Fitting a nanobody to an EthD domain-containing protein

The site considered here, on an EthD domain-containing protein, poses a problem of mixed chemistry. A helical surface presents amides, a hydroxyl and a carboxylate among nonpolar side chains, and beside it runs a strand with its own hydrogen-bonding groups. A binder must cover the nonpolar surface while compensating the polar groups for the water they lose.

The target sequence is: MIRVIVAYPHESGKKFDWDYYLNTHGPLVNQHLGNRGLVKIEVDKGISAADPSQAAPFVAIAYLTFNTVEEVHKGFKAAGREIMGDIPNFTDIKPTISISEIV

The starting nanobody sequence is: EVQLQASGGGFVQPGGSLRLSCAASGSPISKIAVGWFRQAPGKEREFVSAISGGGRDISYYADSVKGRFTISRDNSKNTVYLQMNSLRAEDTATYYCAPPFVVTLRGGYDYWGQGTQVTVSS

The two are predicted to dock like this:
Amino acid sequence: MIRVIVAYPHESGKKFDWDYYLNTHGPLVNQHLGNRGLVKIEVDKGISAADPSQAAPFVAIAYLTFNTVEEVHKGFKAAGREIMGDIPNFTDIKPTISISEIV
Amino acid sequence: EVQLQASGGGFVQPGGSLRLSCAASGSPISKIAVGWFRQAPGKEREFVSAISGGGRDISYYADSVKGRFTISRDNSKNTVYLQMNSLRAEDTATYYCAPPFVVTLRGGYDYWGQGTQVTVSS
């Protein structure tokens, strides 16, 4: 199984519109990837760093699970432009993206 | 916290129609996106359709159902509907409604509930 992390680093002065993210961006991602190998999406909202007095290193982290890396590449080739093009509608943070094998 | 309950499944012949309901409690249905997902025995759960929240009513469809299924929202009944027309045997599945993103921030652990069975058979 493959996990794709899309992490939005915490940056002072940057915005993150949670309502748009969950209620408009989420449906868009499912429309494009939901039948192109995407097994599930999970999202975590940052609370704090390990030190609870410090801001979380990430505002949000999305976890996209796929069966194979080939499906990840095909999905992003087919729909990456549309999905990434929607990001300015909810945040001005540039996400960090990582593709990993679940061991 | 919103609770979503799917209903309206049944037996129908190929080419028939059925309307599923996703009733919300605990929050107005207008504020949240609602997605329909389905799972046939021995298969992974797949996306069917979704409607955006926040008053925009943007509709989303899997390619396999586009043109046959229509998603809609009735705020006065706090319910999202999935109108399924021109049904086929491959549409046979348990149908679930849920928010399109599964948010792991506390609360529900069985997000999918019981679902509602749709059986398309001659």
């Amino acid at each position: 199984m493959i996990r794709v992390i899309v992490a939005y680093p915490h940056e002072s002065g940057k915005k993150f519109d949670w309502d748009y993210y969950l209620n408009t961006h989420g449906p868009l991602v499912n429309q494009h990837l939901g039948n192109r190998g995407l097994v599930k999406i999970e999202v975590d909202k940052g609370i704090s760093a390990a030190d609870p007095s410090q801001a979380a290193p990430f505002v949000a982290i999305a976890y996209l699970t796929f069966n194979t890396v080939e499906e990840v590449h095909k999905g992003f080739k087919a729909a990456g432009r549309e999905i990434m093009g929607d990001i300015p509608n909810f945040t001005d943070i540039k996400p960090t993206i990582s593709i990993s094998e679940i061991v | 916290e919103v609770q979503l309950q799917a209903s309206g499944g049944g037996f129908v012949q190929p080419g028939g129609s059925l309307r599923l309901s996703c009733a919300a409690s605990g929050s107005p249905i207008s504020k949240i996106a609602v997605g329909w997902f389905r799972q046939a025995p021995g298969k992974e759960r797949e996306f069917v359709s979704a409607i955006s929240g926040g008053g925009r009513d943007i509709s989303y469809y899997a390619d396999s159902v586009k043109g046959r299924f229509t998603i809609s929202r009735d705020n006065s009944k706090n319910t999202v509907y999935l109108q399924m027309n021109s049904l086929r045997a491959e549409d046979t599945a348990t149908y679930y409604c849920a928010p399109p993103f599964v948010v792991t921030l506390r609360g529900g652990y069985d997000y999918w509930g019981q679902g509602t069975q749709v059986t398309v058979s001659s």

Numbering is sequential along each chain and follows no antibody scheme. All structures and binding outcomes described here are computed predictions, and none has been measured.

In the starting model, the nanobody's Lys31 and Ala33 in CDR1 and Gly53 in CDR2 gather around target Asn23. Framework residues Phe47 and Tyr60 lie further along the helical surface, while CDR3 reaches the strand carrying target Ile41 and Val43. Each variant is built from, and compared with, the working design, meaning the best sequence up to that point.

The first variant, G107R, replaces a CDR3 glycine that has no lasting contact with the target. In terms of predicted binding, it leaves the nanobody on par with the starting design. Arg107 lies near the like charge of target Arg3, while binder Arg56 gains contact with target Thr24. These effects may cancel, or both may be minor. The replacement is set aside.

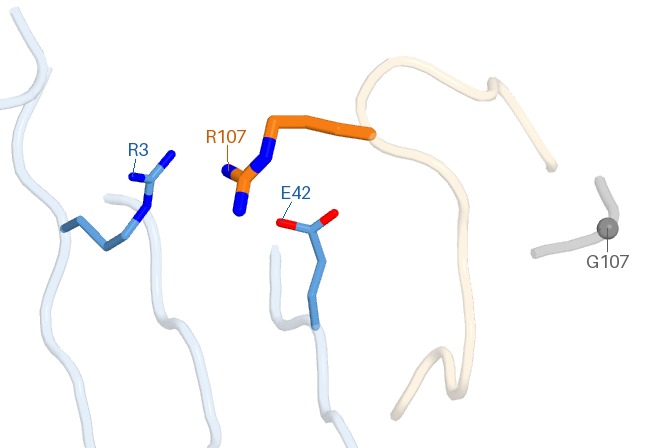
G107R near target Arg3 and Glu42, with the old binder laid onto the new pose, the old side chain in gray, the new in orange and target residues in blue. Each close-up shows one of several predicted models, with close polar atoms joined by dashes; the text goes by what most predictions agree on, which may be fewer bonds.

A33V alters the CDR1 alanine that rests against target Asn23 and Pro27 and hydrogen-bonds to Asn23 through its backbone. The replacement is predicted to be very harmful to binding. The nanobody can no longer be placed reliably on the target, possibly because valine's branch does not fit so close to the helix.

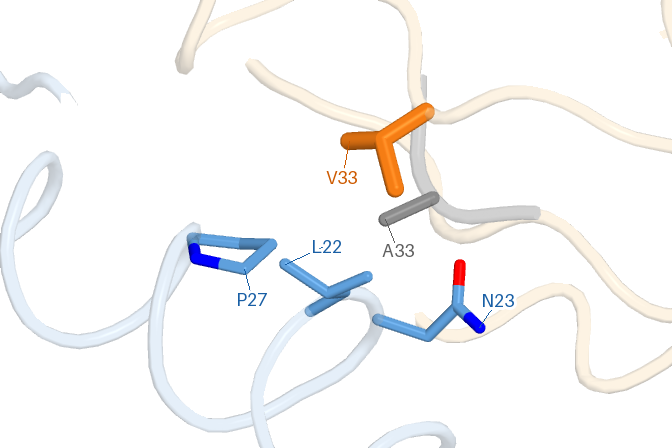
A33V with target Leu22, Asn23 and Pro27.

In CDR3, F101V replaces a phenylalanine that touches target Tyr21, Leu22, Gly26, Ile41 and Val43. In this model, it appears to leave the nanobody better at binding. Valine gives up Tyr21 but keeps the other contacts, which suggests that a compact nonpolar group sits more comfortably between helix and strand than an aromatic ring. This variant becomes the working design.

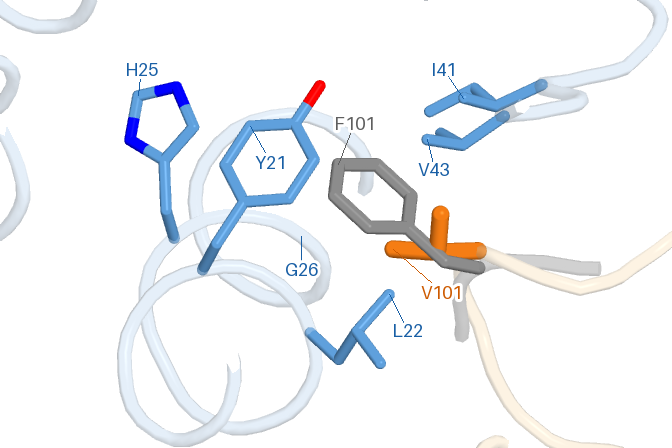
F101V among target Tyr21, Leu22, His25, Gly26, Ile41 and Val43.

R56G removes a CDR2 side chain that, in the working design, forms a salt bridge with target Asp19 and lies against Tyr20 and Thr24. The variant is expected to be an inferior binder. Glycine maintains no contact with the target, so the likely cost is the loss of both charge pairing and packing.

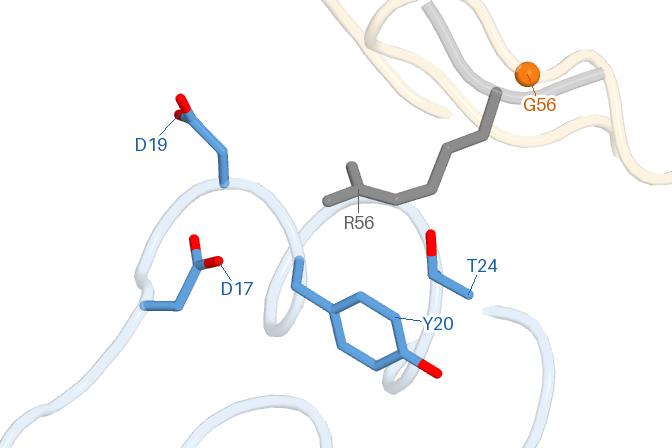
R56G with target Asp17, Asp19, Tyr20 and Thr24.

G53S adds a small polar side chain where the CDR2 backbone hydrogen-bonds to the backbone of target Asn23. Its computed effect on binding is harmful. Serine touches and hydrogen-bonds to Asn23, but the bond between backbones disappears, as do binder Lys31's bond to Asn23 and binder Ala33's contact with target Pro27. Even a small side chain seems to disturb this close approach.

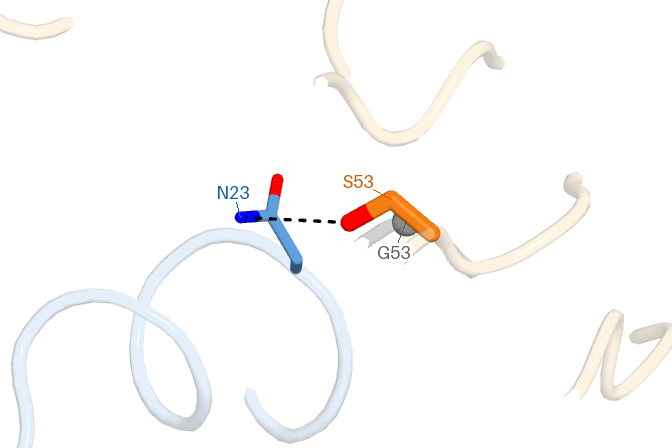
G53S beside target Asn23.

A33H places an imidazole ring where the binder's alanine meets target Asn23 and Pro27. In the model, the nanobody appears far worse at binding. No dependable arrangement of the complex emerges. Since histidine and valine differ in polarity yet fare alike, their added bulk is the probable cause.

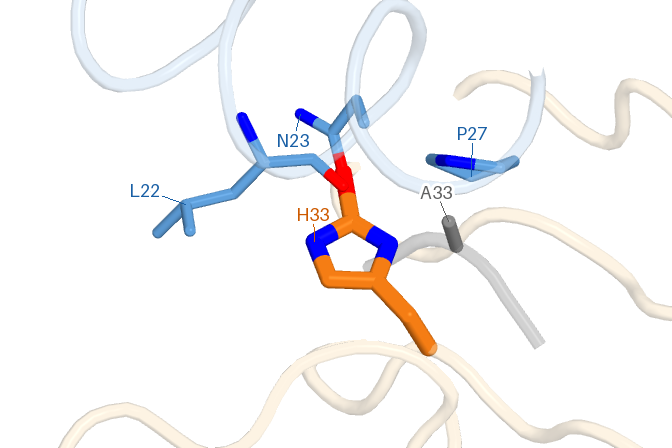
A33H with target Leu22, Asn23 and Pro27.

P100M replaces the CDR3 proline that sits against target Pro27 and accepts a backbone hydrogen bond from target Asn30. In predicted binding, the variant is far inferior to the working design. Methionine keeps both interactions and also leans on Asn30, but binder Arg56 loses its salt bridge to target Asp19. A longer, more flexible residue may shift how the whole nanobody sits.

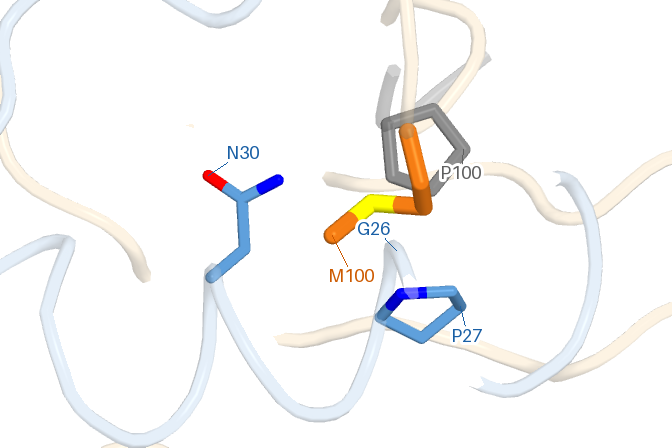
P100M with target Gly26, Pro27 and Asn30.

S52R introduces a long, positive side chain at a CDR2 serine that only grazes target Asn23 and Thr24. The modelled effect on binding is strongly detrimental. Arg52 contacts Thr24, but binder Arg56 parts from target Asp19 and Tyr20, and binder Tyr60 loses its hydrogen bond to the Thr24 backbone. The arginine probably crowds its neighbours.

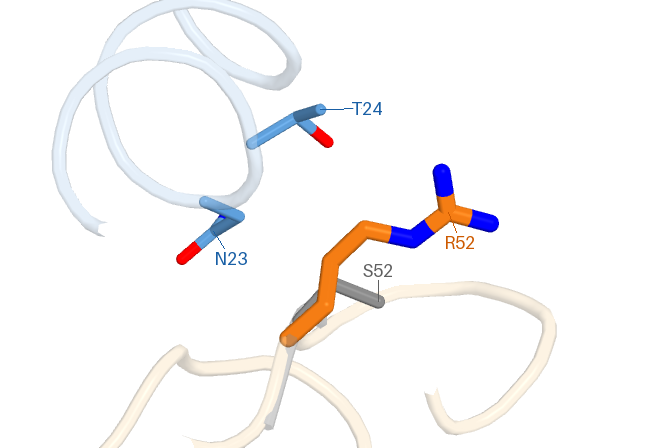
S52R beside target Asn23 and Thr24.

S52A instead removes the hydroxyl from that serine at the margin of target Asn23 and Thr24. In this model, it appears to make the nanobody a better binder. Alanine touches the same residues just as lightly, so the contacts do not explain the gain; one possibility is that it avoids burying a poorly paired hydroxyl. S52A joins F101V in the working design.

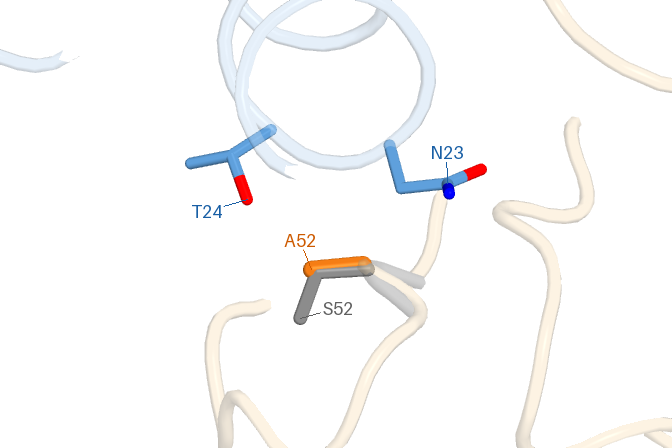
S52A beside target Asn23 and Thr24.

G53N/V101P changes both the glycine bonded to the backbone of target Asn23 and the valine contacting target Leu22, Gly26, Ile41 and Val43. The pair is predicted to make the binder far inferior. Asn53 touches Asn23 without the backbone bond, and Pro101 retains only Ile41. Binder Arg56 also leaves target Tyr20 and Thr24, and binder Pro100 loses its bond to target Asn30. Both loops may be distorted, and the blame cannot be apportioned.

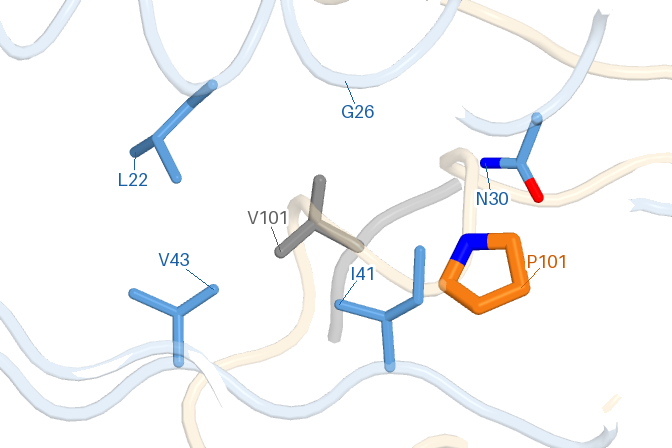
V101P with target Leu22, Gly26, Asn30, Ile41 and Val43.

A52E puts a carboxylate at the binder position that brushes target Asn23 and Thr24. For computed binding, this is harmful. Glutamate hydrogen-bonds to Thr24 and lies against both Thr24 and Pro27, but binder Arg56 loses target Tyr20 and binder Tyr60 loses its bond to Thr24. As with arginine here, new contacts seem to displace more valuable ones.

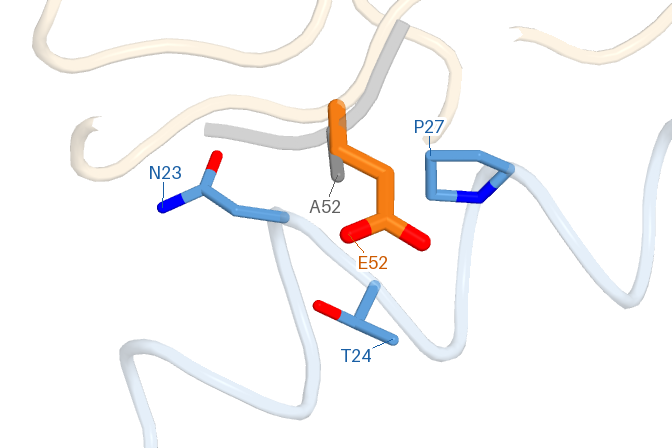
A52E with target Asn23, Thr24 and Pro27.

A33V/T104V combines replacements at the alanine against target Asn23 and Pro27 and at a CDR3 threonine that by now only skims target Glu42. The modelled nanobody appears far worse at binding, and its position on the target is too uncertain to assign contacts. A33V behaves this way alone and is probably sufficient explanation, so little is learned about T104V.

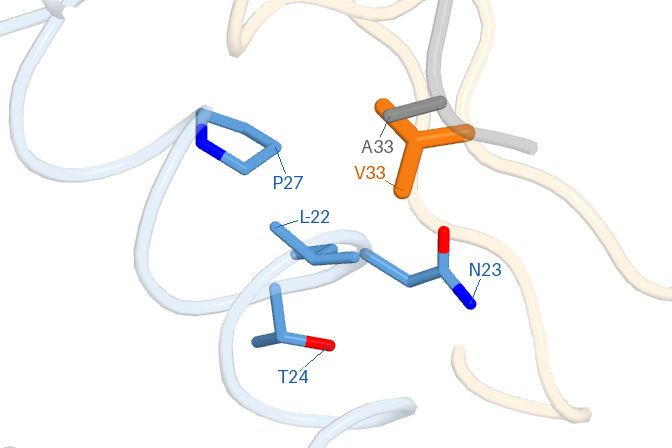
A33V with target Leu22, Asn23, Thr24 and Pro27.

A52I brings a branched hydrocarbon to the binder's light contact with target Asn23 and Thr24. Expected binding falls far below that of the working design, with no trustworthy placement of the nanobody. The advantage of alanine is therefore unlikely to come from nonpolar character alone; small size seems essential.

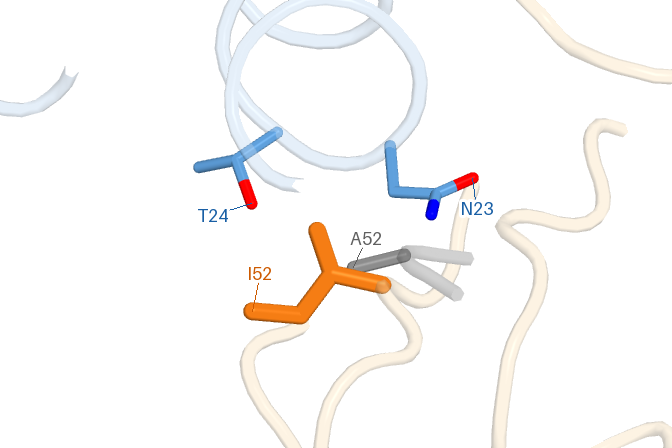
A52I beside target Asn23 and Thr24.

P100I replaces the binder proline that touches target Pro27 and bonds to Asn30. The prediction is a severe loss of binding. Isoleucine contacts target Gly26, Pro27 and Asn30, but the backbone hydrogen bond is gone and binder Arg56 separates from target Thr24. Broader packing apparently cannot substitute for proline's compact, constrained ring.

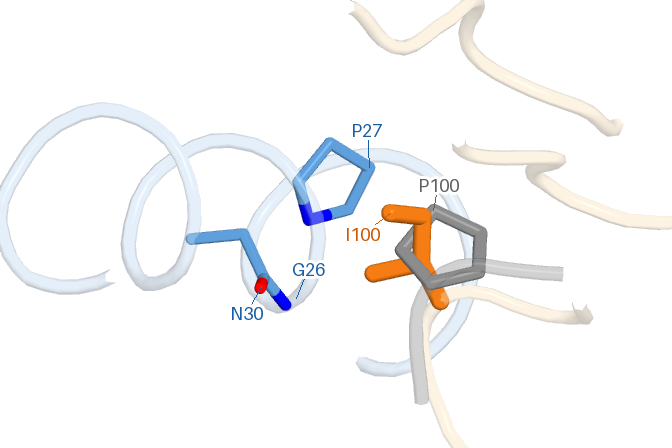
P100I with target Gly26, Pro27 and Asn30.

P100N sets an amide at the same position, facing target Pro27 and Asn30. In this model, it appears to leave the nanobody worse at binding. Asparagine preserves the proline's contacts and adds hydrogen bonds to Asn30 and the backbone of target Gly26, so the contacts do not account for the decline. Lost rigidity could explain why all the replacements here suffer, with the larger nonpolar ones paying an additional price.

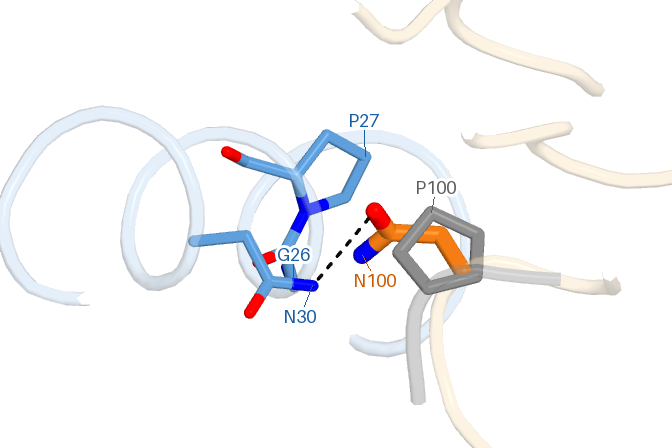
P100N with target Gly26, Pro27 and Asn30.

G53Y/R56K alters the CDR2 glycine bonded to target Asn23 and the arginine engaging target Asp19, Tyr20 and Thr24. In predicted binding, the variant is greatly inferior. Tyr53 keeps the backbone bond, rests on Asn23 and adds a backbone hydrogen bond to Thr24, but Lys56 finds no stable partner and binder Tyr60 loses its bond to Thr24. Lysine may be a poor substitute for arginine, or tyrosine may displace the loop; the pair cannot distinguish these.

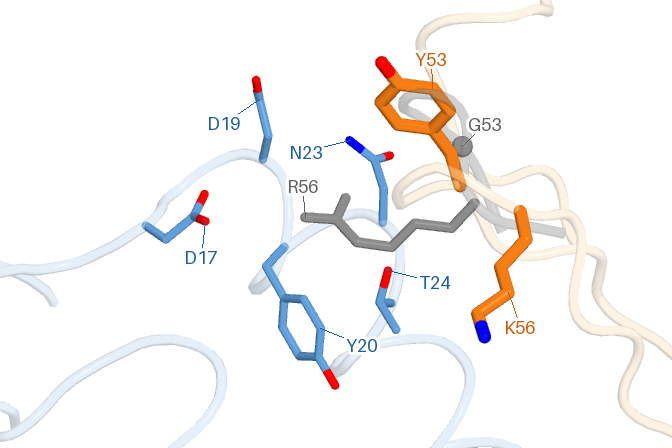
G53Y/R56K with target Asp17, Asp19, Tyr20, Asn23 and Thr24.

K31H/A52L replaces a CDR1 lysine whose backbone bonds to target Asn23, along with the alanine bordering Asn23 and Thr24. The combination is computed to be very harmful to binding. His31 keeps the backbone bond. Leu52 presses on target Thr24 and Pro27, while binder Arg56 loses target Tyr20 and binder Tyr60 its bond to Thr24. This resembles the apparent crowding by other large residues at position 52, although neither replacement is tested alone.

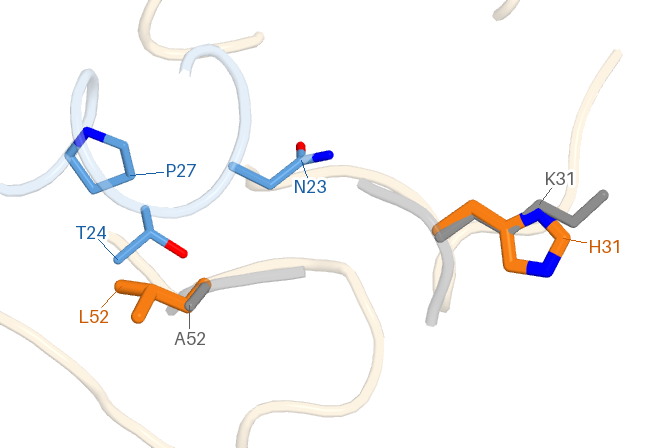
K31H/A52L with target Asn23, Thr24 and Pro27.

T104G/G107R changes the CDR3 threonine that skims target Glu42 and the glycine that has no persistent target contact. In the model, the pair appears to leave the nanobody better at binding. Gly104 merely brushes target Val43 and Arg107 has no regular partner, but binder Val102 now lies against Glu42, suggesting that the loop settles more closely on the strand. G107R alone is neutral in the starting design and T104G is never isolated, so the gain belongs to the pair. Both enter the working design.

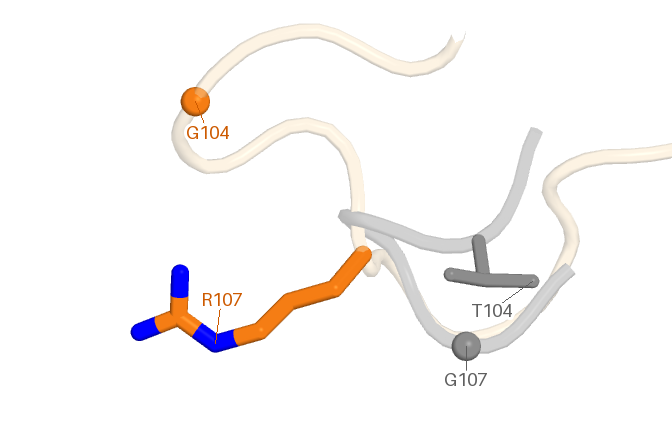
T104G/G107R, with the old binder laid onto the new pose and no target residue near enough to be drawn.

V102M lengthens a CDR3 residue that touches target Glu42 and pairs its backbone with those of Ile41 and Val43. Predicted binding is on par with the working design. Methionine keeps these interactions and also reaches target Lys40, which suggests that this position contributes chiefly through its backbone. Valine is retained.

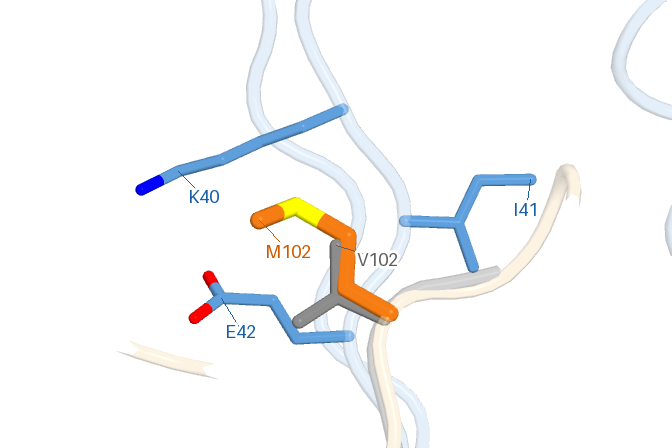
V102M with target Lys40, Ile41 and Glu42.

The best design overall carries S52A/F101V/T104G/G107R. It is predicted to bind far better than the starting nanobody, and its interface is modelled with confidence.

Its sequence is: EVQLQASGGGFVQPGGSLRLSCAASGSPISKIAVGWFRQAPGKEREFVSAIAGGGRDISYYADSVKGRFTISRDNSKNTVYLQMNSLRAEDTATYYCAPPVVVGLRRGYDYWGQGTQVTVSS

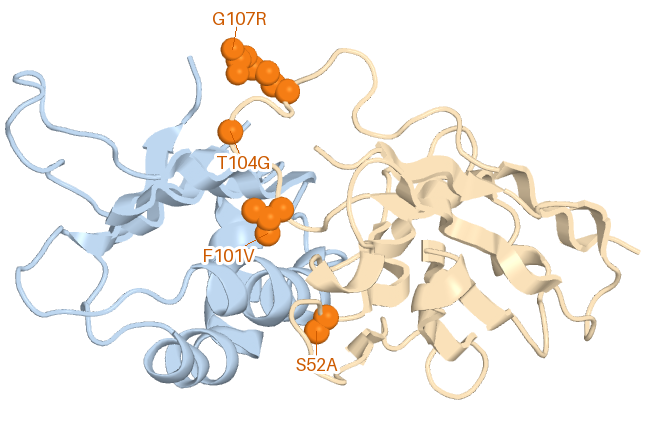
The whole final complex, with the target in pale blue, the binder in pale orange and the side chains that differ from the start as orange spheres.

Against this target, the predictions favor a binder that approaches the helical surface closely with small residues. The backbones of binder Lys31, Ala33 and Gly53 hold target Asn23, and the preferred residues are alanine at positions 33 and 52 and glycine at 53. Larger side chains belong around this centre: Arg56 pairs with target Asp19 and covers Tyr20 and Thr24, while Tyr60 bonds to the target's Thr24 backbone and lies across Pro27, Leu28 and Gln31. Framework Phe37, Phe47 and Tyr61 extend the interface around target Asn30 and Gln31, although these positions, like Tyr60, are not varied.

In CDR3, the predictions favor proline at position 100, a compact nonpolar valine at 101 between helix and strand, and a backbone at 102 that pairs with the target strand, whether it bears valine or methionine. Val103 covers target Leu22, and Gly104 with Arg107 is favored as a combination. The models disfavor added bulk at binder positions 33, 52 and 53, replacement of Pro100, and removal of the Arg56 side chain. New contacts at these positions do not improve predicted binding, and they often come at the expense of those already made by Arg56 and Tyr60.